The binder, an antibody Fv, covered a face of a bacterial cold-shock domain (CSD) protein where aromatic side chains lay exposed on β-strands, bordered by a short helix and lysine-bearing loops. Every structure and binding outcome described here was computed, and none was measured.

Target sequence: MVAGRVKWFSDVKGFGFIIVDGEPEDVFVHFRVIEMAGRKTLVNDQKVELEYERTEKGPFATKVIPLNKEE

Starting binder: VH: QVQLVQSGAEVKKPGASVKVSCKASGYTFTSKYMHWVRQAPGQGLEWMGRIKPKDGYTKYAPRLQDRVTMTRDTSTSTVYMELSSLRSEDTAVYYCASGNVSLDYWGQGTTVTVSS VL: DVVMTQSPLSLPVTLGQPASISCKSSQSDASEYASLILNWFQQRPGQSPRRLIYQGSIRAPGVPDRFSGSGSGTDFTLKISRVEAEDVGVYYCLQVSQELDLFGQGTRLEIK

Computed backbone of the complex, before any changes:
Amino acid sequence: MVAGRVKWFSDVKGFGFIIVDGEPEDVFVHFRVIEMAGRKTLVNDQKVELEYERTEKGPFATKVIPLNKEE
Amino acid sequence: QVQLVQSGAEVKKPGASVKVSCKASGYTFTSKYMHWVRQAPGQGLEWMGRIKPKDGYTKYAPRLQDRVTMTRDTSTSTVYMELSSLRSEDTAVYYCASGNVSLDYWGQGTTVTVSS
Amino acid sequence: DVVMTQSPLSLPVTLGQPASISCKSSQSDASEYASLILNWFQQRPGQSPRRLIYQGSIRAPGVPDRFSGSGSGTDFTLKISRVEAEDVGVYYCLQVSQELDLFGQGTRLEIK
């Protein structure tokens, strides 16, 4: 798990990007990898912990845990 | 190796219910959504819904939401799909598929036949 | 909500020739990142579907490099550079959307 910050997330479209220190590319996040109760969503600038993998299309989150936010 | 093993074929009468199981192995059961997809004879794939095994959160296709229930048992790494008030048009092969942004792995399918 | 429309629905192809399958999303405000949630599946006769392409263009493990995916926004394409006999089957696109996952109608590829 590494620390990250939500650059932006669209609740309507269900995806967005996370900035990770030391990672030159923004990390793609889809709502289906967000670990929280109820509707899976994030807000801009929210702090998170995440796992991600590199793909041919860039880094892709595999698990995202929101920090200091609603469950 | 990842496997999704489904329960065996079922023959049912109209008005009955069917419960199909899907046992996962070879990956962390709680790390991926489980989806159910069915295919009537000669037809395309119809997404029925999904369940998040970690917390049991479900989303169902609107056409089926009054009749479908998905549950899971994390102790056995198994997901269940129950379809009630069966009709002849529910005759199909029912697949489970595991994945988050894609449907990475698919079960072998379970044939459900609804006949009078 | 989102409807995925495939064309053609039936695709007879001569062995060794290219094939192209179109998938279009009804989502009018589609993101430039929509390809990252687009998937293609292959179903050979009598078999379960299998994942062919994910993230719009990435081949799943074991998928030959004659398969490629492309597109963005609302328009996506699956191409087979040289059709082989084993490619007979039905091809489905799927874009993962908010609350619903809707498959395209399928494209039946046959050798003529």
């Amino acid at each position: 798990m590494v620390a990250g910050r939500v650059k932006w997330f669209s609740d309507v479209k269900g995806f967005g990007f996370i900035i990770v220190d030391g990672e030159p590319e923004d990390v793609f996040v889809h709502f289906r990898v967000i670990e929280m109760a109820g509707r899976k969503t994030l807000v801009n600038d929210q702090k998170v912990e995440l796992e991600y993998e590199r793909t041919e299309k860039g880094p892709f989150a595999t698990k995202v845990i929101p920090l200091n936010k609603e469950e | 190796q990842v496997q999704l093993v489904q329960s065996g074929a079922e023959v049912k009468k109209p008005g009955a219910s069917v419960k199909v199981s899907c046992k996962a192995s070879g990956y962390t059961f709680t790390s991926k959504y489980m989806h159910w997809v069915r295919q009537a004879p000669g037809q395309g794939l119809e997404w029925m819904g999904r369940i998040k095994p970690k917390d049991g959160y479900t989303k169902y296709a609107p056409r089926l939401q009054d009749r479908v229930t998905m549950t899971r048992d994390t102790s056995t790494s198994t997901v269940y799909m129950e379809l009630s008030s069966l009709r002849s048009e529910d005759t199909a092969v029912y697949y489970c598929a595991s994945g988050n942004v894609s449907l990475d792995y698919w079960g072998q399918g379970t044939t459900v036949t609804v006949s009078s | 909500d989102v409807v995925m429309t495939q064309s053609p629905l039936s695709l007879p192809v001569t062995l060794g020739q290219p094939a192209s399958i179109s998938c279009k999303s009804s989502q009018s405000d589609a993101s430039e990142y929509a390809s990252l949630i687009l998937n293609w599946f292959q179903q050979r006769p009598g078999q379960s579907p299998r994942r062919l392409i994910y993230q719009g263009s990435i081949r799943a493990p074991g998928v030959p490099d004659r398969f490629s995916g492309s597109g963005s926004g609302t328009d996506f394409t699956l191409k087979i550079s040289r059709v082989e006999a084993e490619d007979v089957g039905v091809y489905y696109c799927l874009q993962v959307s908010q609350e619903l996952d809707l498959f395209g109608q399928g494209t039946r590829l046959e050798i003529k």

Residues are numbered sequentially along each chain. At the start, light-chain Tyr33, Leu36 and Ile37 covered the target's Trp8, Phe15, Phe17, Phe28 and Phe60. Both chains surrounded target Arg32 in the helix, and light-chain residues reached the target loops carrying Lys13 and Lys57. Each mutant was compared with the baseline, the best design up to that point.

## Mutant 1: heavy-chain S102R, light-chain V96Q and Q98W

Heavy-chain S102R was evaluated with light-chain V96Q and Q98W, and the result was predicted to be a looser binder than the baseline. Light-chain Val96 had rested against target His30 and Arg32, whereas the other two positions had made little contact. The mutant could not be placed reliably on the target, so no single change could be blamed, and all were dropped.

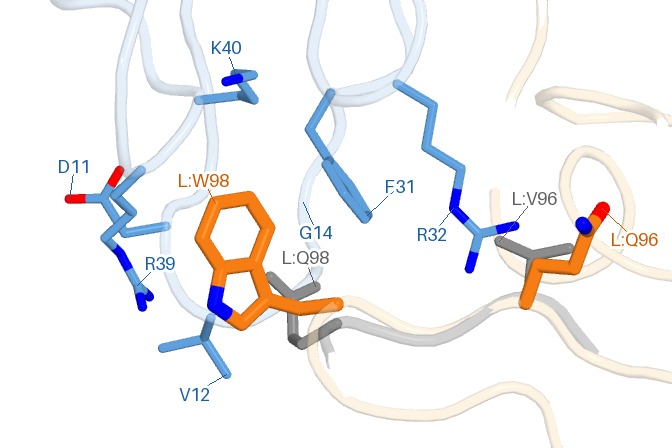
Light-chain Q98W and V96Q are shown with old side chains in gray, new ones in orange, and target residues, including Phe31, Arg32 and Arg39, in blue. Throughout, dashed lines are the polar contacts of just the one model drawn; only those that persist from model to model count as bonds in the text.

## Mutant 2: light-chain L36R

In the light-chain L36R mutant, predicted recognition of the target was about equal to that of the baseline. Leucine had lain against target Phe28, Lys57 and Phe60. Arginine added a hydrogen bond to the Lys57 backbone but left Phe60, and light-chain Gln55 lost its hydrogen bond to target Thr55. Gains and losses may have cancelled, and the baseline stood.

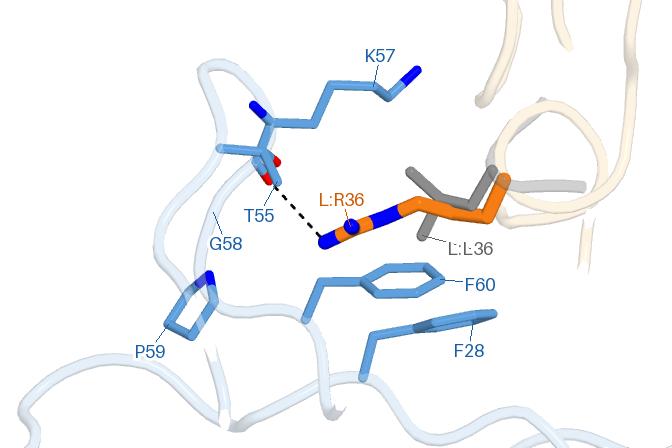
Light-chain L36R is shown with target Phe28, Lys57 and Phe60.

## Mutant 3: heavy-chain Y33Q and V101I, light-chain L36R

The combination of heavy-chain Y33Q and V101I with light-chain L36R was flagged for a predicted loss of affinity. Heavy-chain Tyr33 had leaned on target Arg32, and heavy-chain Val101 on target His30. Removing an aromatic ring from beside an arginine can cost a cation–π interaction, but without a dependable model of the complex this remained conjecture. None of the changes was kept.

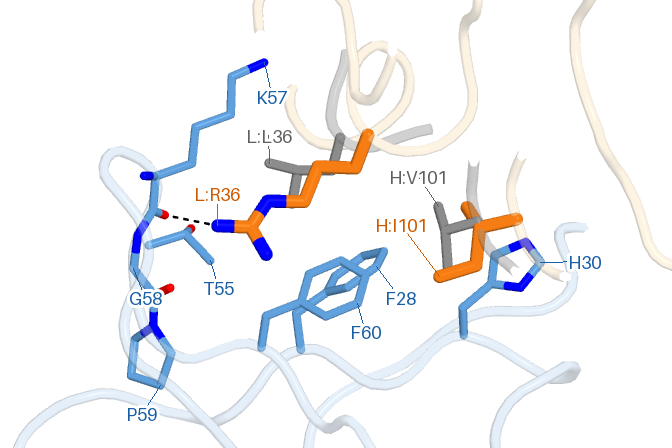
Light-chain L36R and heavy-chain V101I are shown with target Phe28, His30, Lys57 and Phe60.

## Mutant 4: heavy-chain V101I

When heavy-chain V101I was introduced alone, the computed verdict for binding was impairment. Isoleucine is only one methylene larger than valine, yet the binding orientation became uncertain, suggesting little spare room beside target His30. This change may therefore have contributed to the previous result as well. Valine stayed.

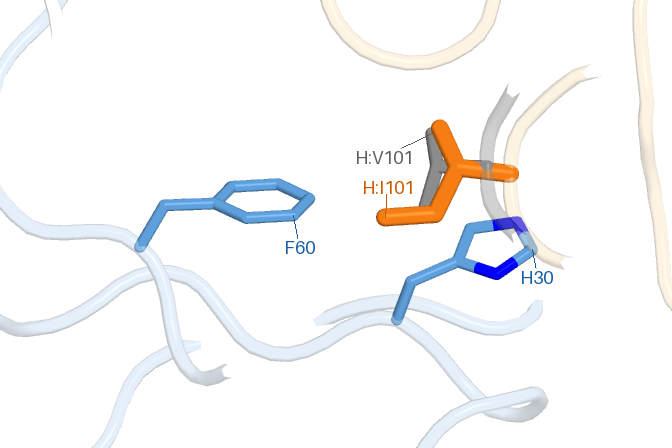
Heavy-chain V101I is shown beside target His30 and Phe60.

## Mutant 5: heavy-chain K54S, light-chain V96P and S97Y

Bearing heavy-chain K54S with light-chain V96P and S97Y, the binder was predicted to bind far more strongly, and it became the baseline. Heavy-chain Lys54 had formed a salt bridge with target Glu35 but also sat near target Lys63, so serine gave up the bridge while presumably relieving a repulsion.

In the light chain, Pro96 kept valine's contact with target Arg32 but not His30, and Tyr97 found no lasting contact. Nearby, Glu99 settled against target Phe31, and the Leu100 backbone gained a hydrogen bond to target Arg32. Proline restricts backbone motion and may have shaped this loop to fit the helix, although the three changes were not separated here.

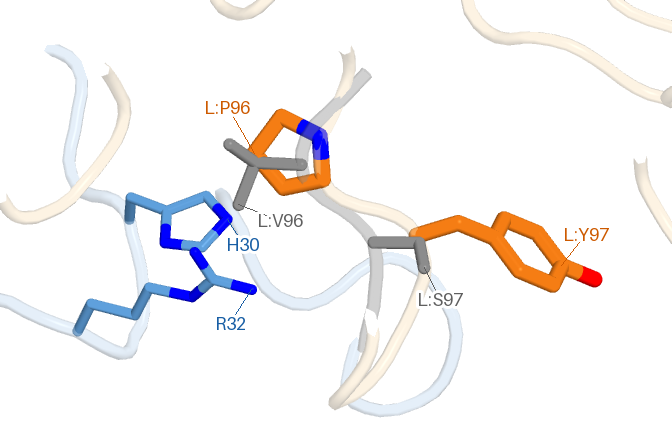
Light-chain V96P and S97Y are shown with target His30 and Arg32.

## Mutant 6: light-chain L36R

Light-chain L36R was evaluated on the new baseline, and the result was a tighter predicted binder. This time arginine preserved leucine's packing on target Phe28, Lys57 and Phe60 while hydrogen-bonding to the backbone of Lys57, Gly58 and Pro59. Light-chain Ser35 gained a hydrogen bond to target Lys57, light-chain Ile37 reached target His30, and heavy-chain Val101 reached target Phe60, although light-chain Gln55 let go of target Thr55.

The change was carried forward. Its different showing in mutant 2 illustrated how the value of a side chain can depend on the rest of the binder.

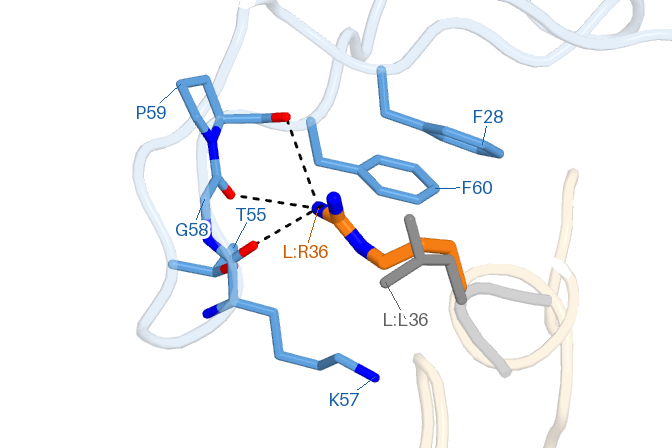
Light-chain L36R is shown with target Phe28, Lys57, Gly58, Pro59 and Phe60.

## Mutant 7: light-chain R36K

In the light-chain R36K mutant, modelled recognition was poorer than in the baseline. Lysine retained only the packing on target Phe28 and the bond to the target's Lys57 backbone. Positive charge alone seemed insufficient, probably because arginine's flat guanidinium group can donate hydrogen bonds across a wider span. Arginine was retained.

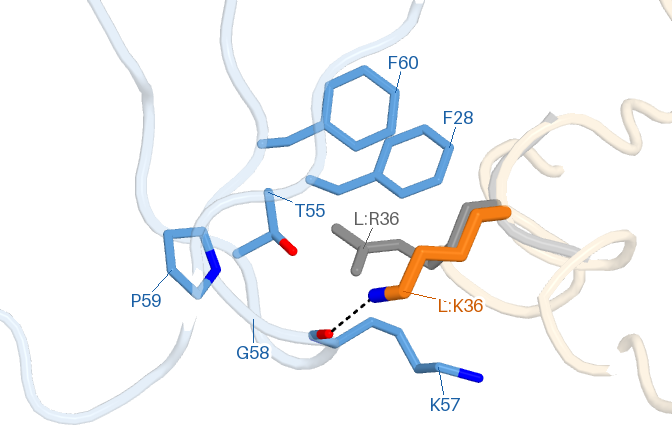
Light-chain R36K is shown with target Phe28 and the stretch from Lys57 to Phe60.

## Mutant 8: light-chain S35Y, I58Y and Q98M

Light-chain S35Y, I58Y and Q98M together were flagged for a large predicted loss of affinity. Ser35 had hydrogen-bonded to target Lys57, Ile58 had lain along target Thr55, Glu56 and Lys57, and Gln98 had only grazed the target. The tyrosines may have crowded the Lys57 loop, but no trustworthy complex emerged to confirm it. The set was discarded.

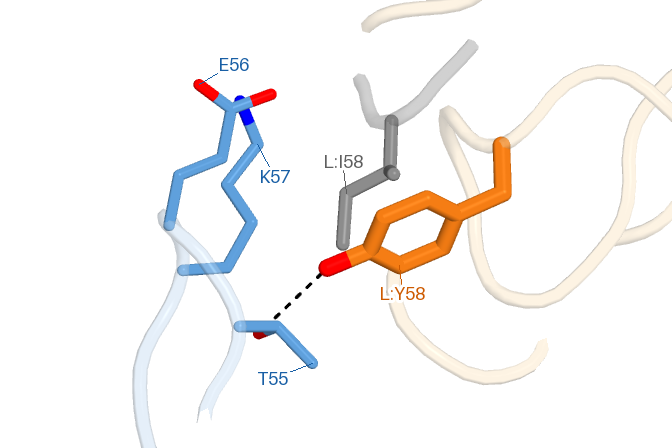
Light-chain I58Y is shown with target Thr55, Glu56 and Lys57.

## Mutant 9: light-chain R36K, P96K and E99F

When light-chain R36K, P96K and E99F were introduced, the computed verdict was severe impairment, and the baseline stood. R36K had already been unfavorable alone. The other changes replaced the proline against target Arg32 with a like charge and removed the glutamate against target Phe31. Repulsion was plausible, though the mutant's placement was too uncertain to tell.

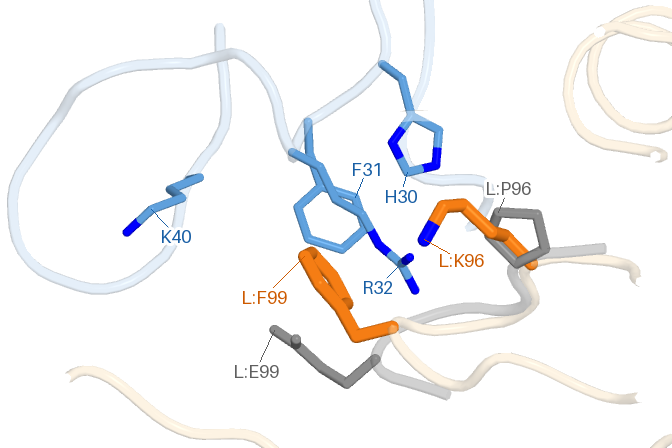
Light-chain E99F and P96K are shown near target Phe31 and Arg32, with the mutant laid onto the baseline's pose.

## Mutant 10: light-chain D101Y

Bearing light-chain D101Y, the binder was expected to bind far less strongly. Aspartate had formed a salt bridge with target Arg32, and the mutant had no well-defined bound position. The lost charge, the added bulk or both could have been responsible. Aspartate stayed.

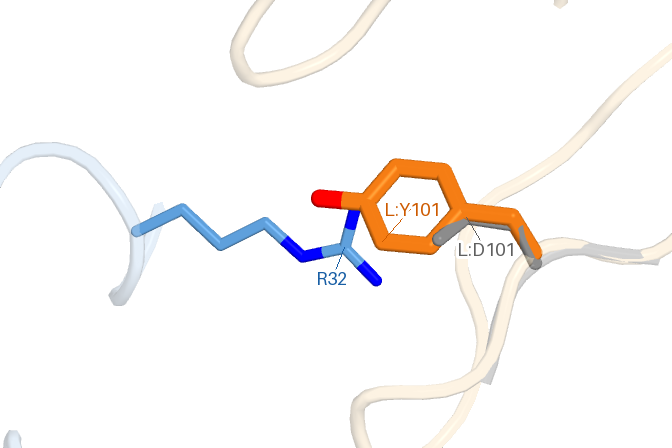
Light-chain D101Y is shown beside target Arg32, with the mutant superimposed on the baseline's pose.

## Mutant 11: light-chain D29E

Light-chain D29E was evaluated next, giving a looser predicted binder that was not kept. The backbone hydrogen bond to target Lys13 survived, but the salt bridge to it did not, and light-chain Arg36 lost its bond to target Pro59. With the charge unchanged, glutamate's extra length probably misplaced the carboxylate.

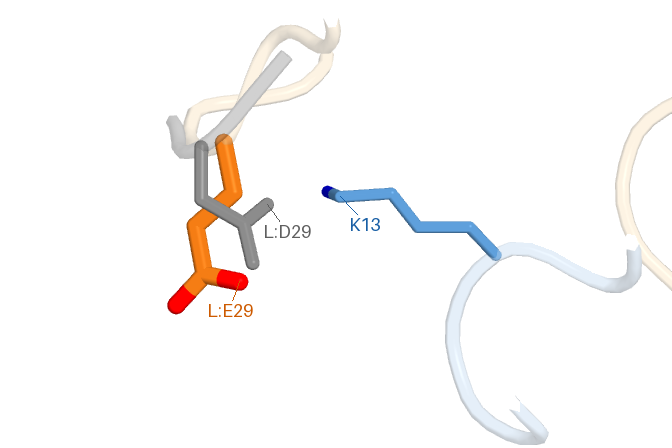
Light-chain D29E is shown beside target Lys13.

## Mutant 12: light-chain P96I

In the light-chain P96I mutant, predicted recognition was poorer than in the baseline. Isoleucine touched target His30 as well as Arg32, and the heavy chain gained contacts, including a salt bridge from its Asp55 to target Lys40. However, light-chain Leu100 lost its bond to target Arg32, light-chain Asp29 its salt bridge, and light-chain Arg36 its bond to target Pro59. Proline, which was retained, thus seemed to matter for how it positioned other residues.

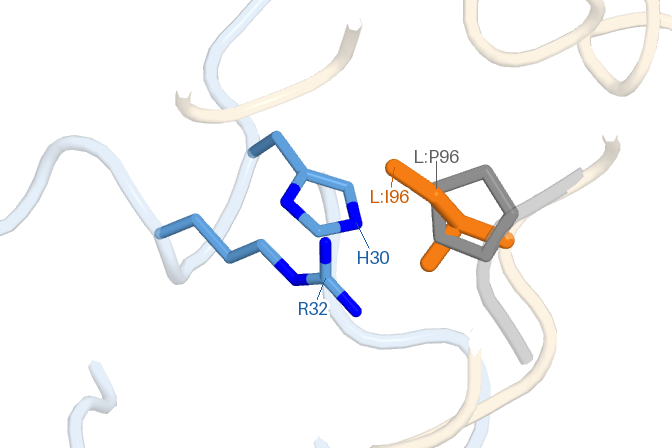
Light-chain P96I is shown with target His30 and Arg32.

## Mutant 13: light-chain S57L

Light-chain S57L was flagged for a large loss of computed affinity and was dropped. Serine and leucine alike merely brushed target Glu56 and Lys57, so direct contacts did not explain the result. The effect may have been indirect, since light-chain Ser35 lost its bond to target Lys57, and light-chain Arg36 lost its packing there and its bond to target Gly58.

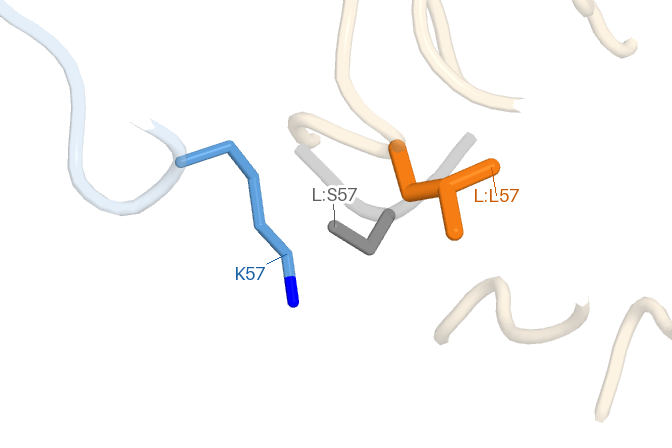
Light-chain S57L is shown beside target Lys57.

## Mutant 14: light-chain Q55F

When light-chain Q55F was introduced, the predicted verdict was severe impairment. Glutamine had made a backbone hydrogen bond with target Lys57 and rested on target Phe60. A rigid ring may not have fitted there despite the aromatic neighbor, though no reliable complex was obtained. Glutamine stayed.

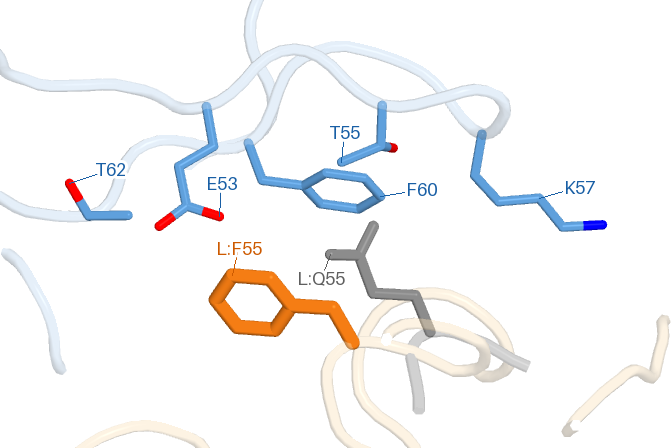
Light-chain Q55F is shown with target Thr55, Lys57 and Phe60.

## Mutant 15: light-chain Y33F, I58V and Q98E

Bearing light-chain Y33F, I58V and Q98E, the binder was predicted to bind with roughly unchanged strength. Phe33 covered target Trp8, Phe15 and Phe17 as tyrosine had, suggesting that the hydroxyl was dispensable. Val58 no longer reached target Lys57, while Glu98 gained a backbone hydrogen bond with target Arg32. Light-chain Gln55 regained its bond to target Thr55, but light-chain Arg36 lost its bond to target Lys57 and its packing on Phe60. These shifts apparently balanced, and the baseline stood.

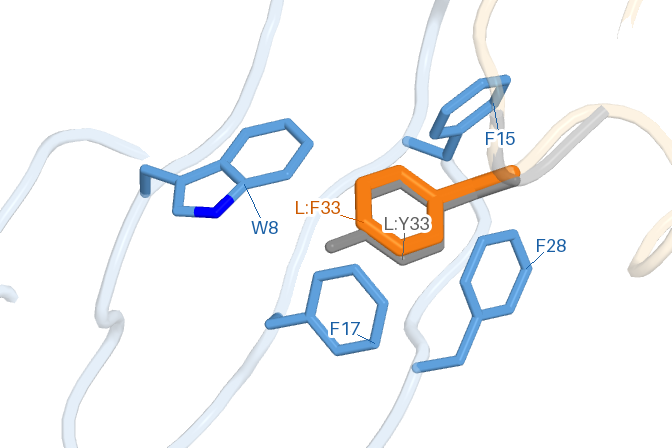
Light-chain Y33F is shown with target Trp8, Phe15, Phe17 and Phe28.

## The final design and what the target wanted

The best design was mutant 6, which carried heavy-chain K54S and light-chain L36R, V96P and S97Y. Its interface was modelled with confidence, and it was predicted to bind far better than the starting binder.

Final binder: VH: QVQLVQSGAEVKKPGASVKVSCKASGYTFTSKYMHWVRQAPGQGLEWMGRIKPSDGYTKYAPRLQDRVTMTRDTSTSTVYMELSSLRSEDTAVYYCASGNVSLDYWGQGTTVTVSS VL: DVVMTQSPLSLPVTLGQPASISCKSSQSDASEYASRILNWFQQRPGQSPRRLIYQGSIRAPGVPDRFSGSGSGTDFTLKISRVEAEDVGVYYCLQPYQELDLFGQGTRLEIK

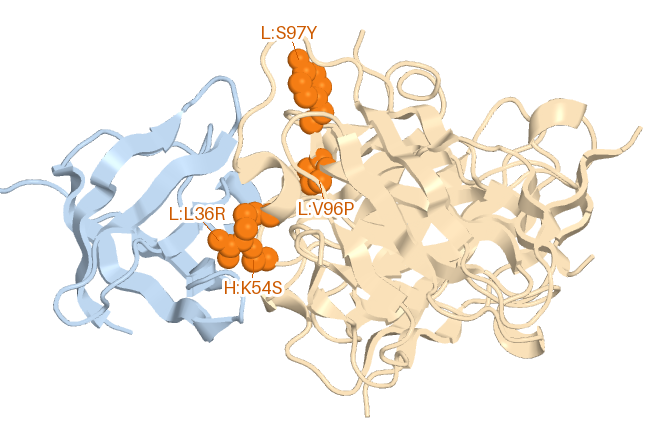
The final complex is shown with the target in pale blue, the binder in pale orange, and side chains that differ from the start as orange spheres.

The predictions favored an interface carried mainly by the light chain. The target's aromatic strands suited a ring at light-chain position 33, with light-chain Ile37 and heavy-chain Val101 alongside. Target Arg32 was best met by light-chain Asp101 and a loop containing Pro96, and target Lys13 by the short carboxylate of light-chain Asp29. Once the changes of mutant 5 were present, arginine was preferred at light-chain position 36, where it both covered the target's phenylalanines and bonded to the backbone of its Lys57 loop.

The predictions disfavored bulky hydrophobic replacements at light-chain positions 55 and 57 beside that loop, and tyrosine in place of the acid paired with target Arg32. They also disfavored several seemingly conservative changes, namely heavy-chain V101I and light-chain D29E and R36K, suggesting that this surface required the proper length and shape of side chain as well as the proper charge.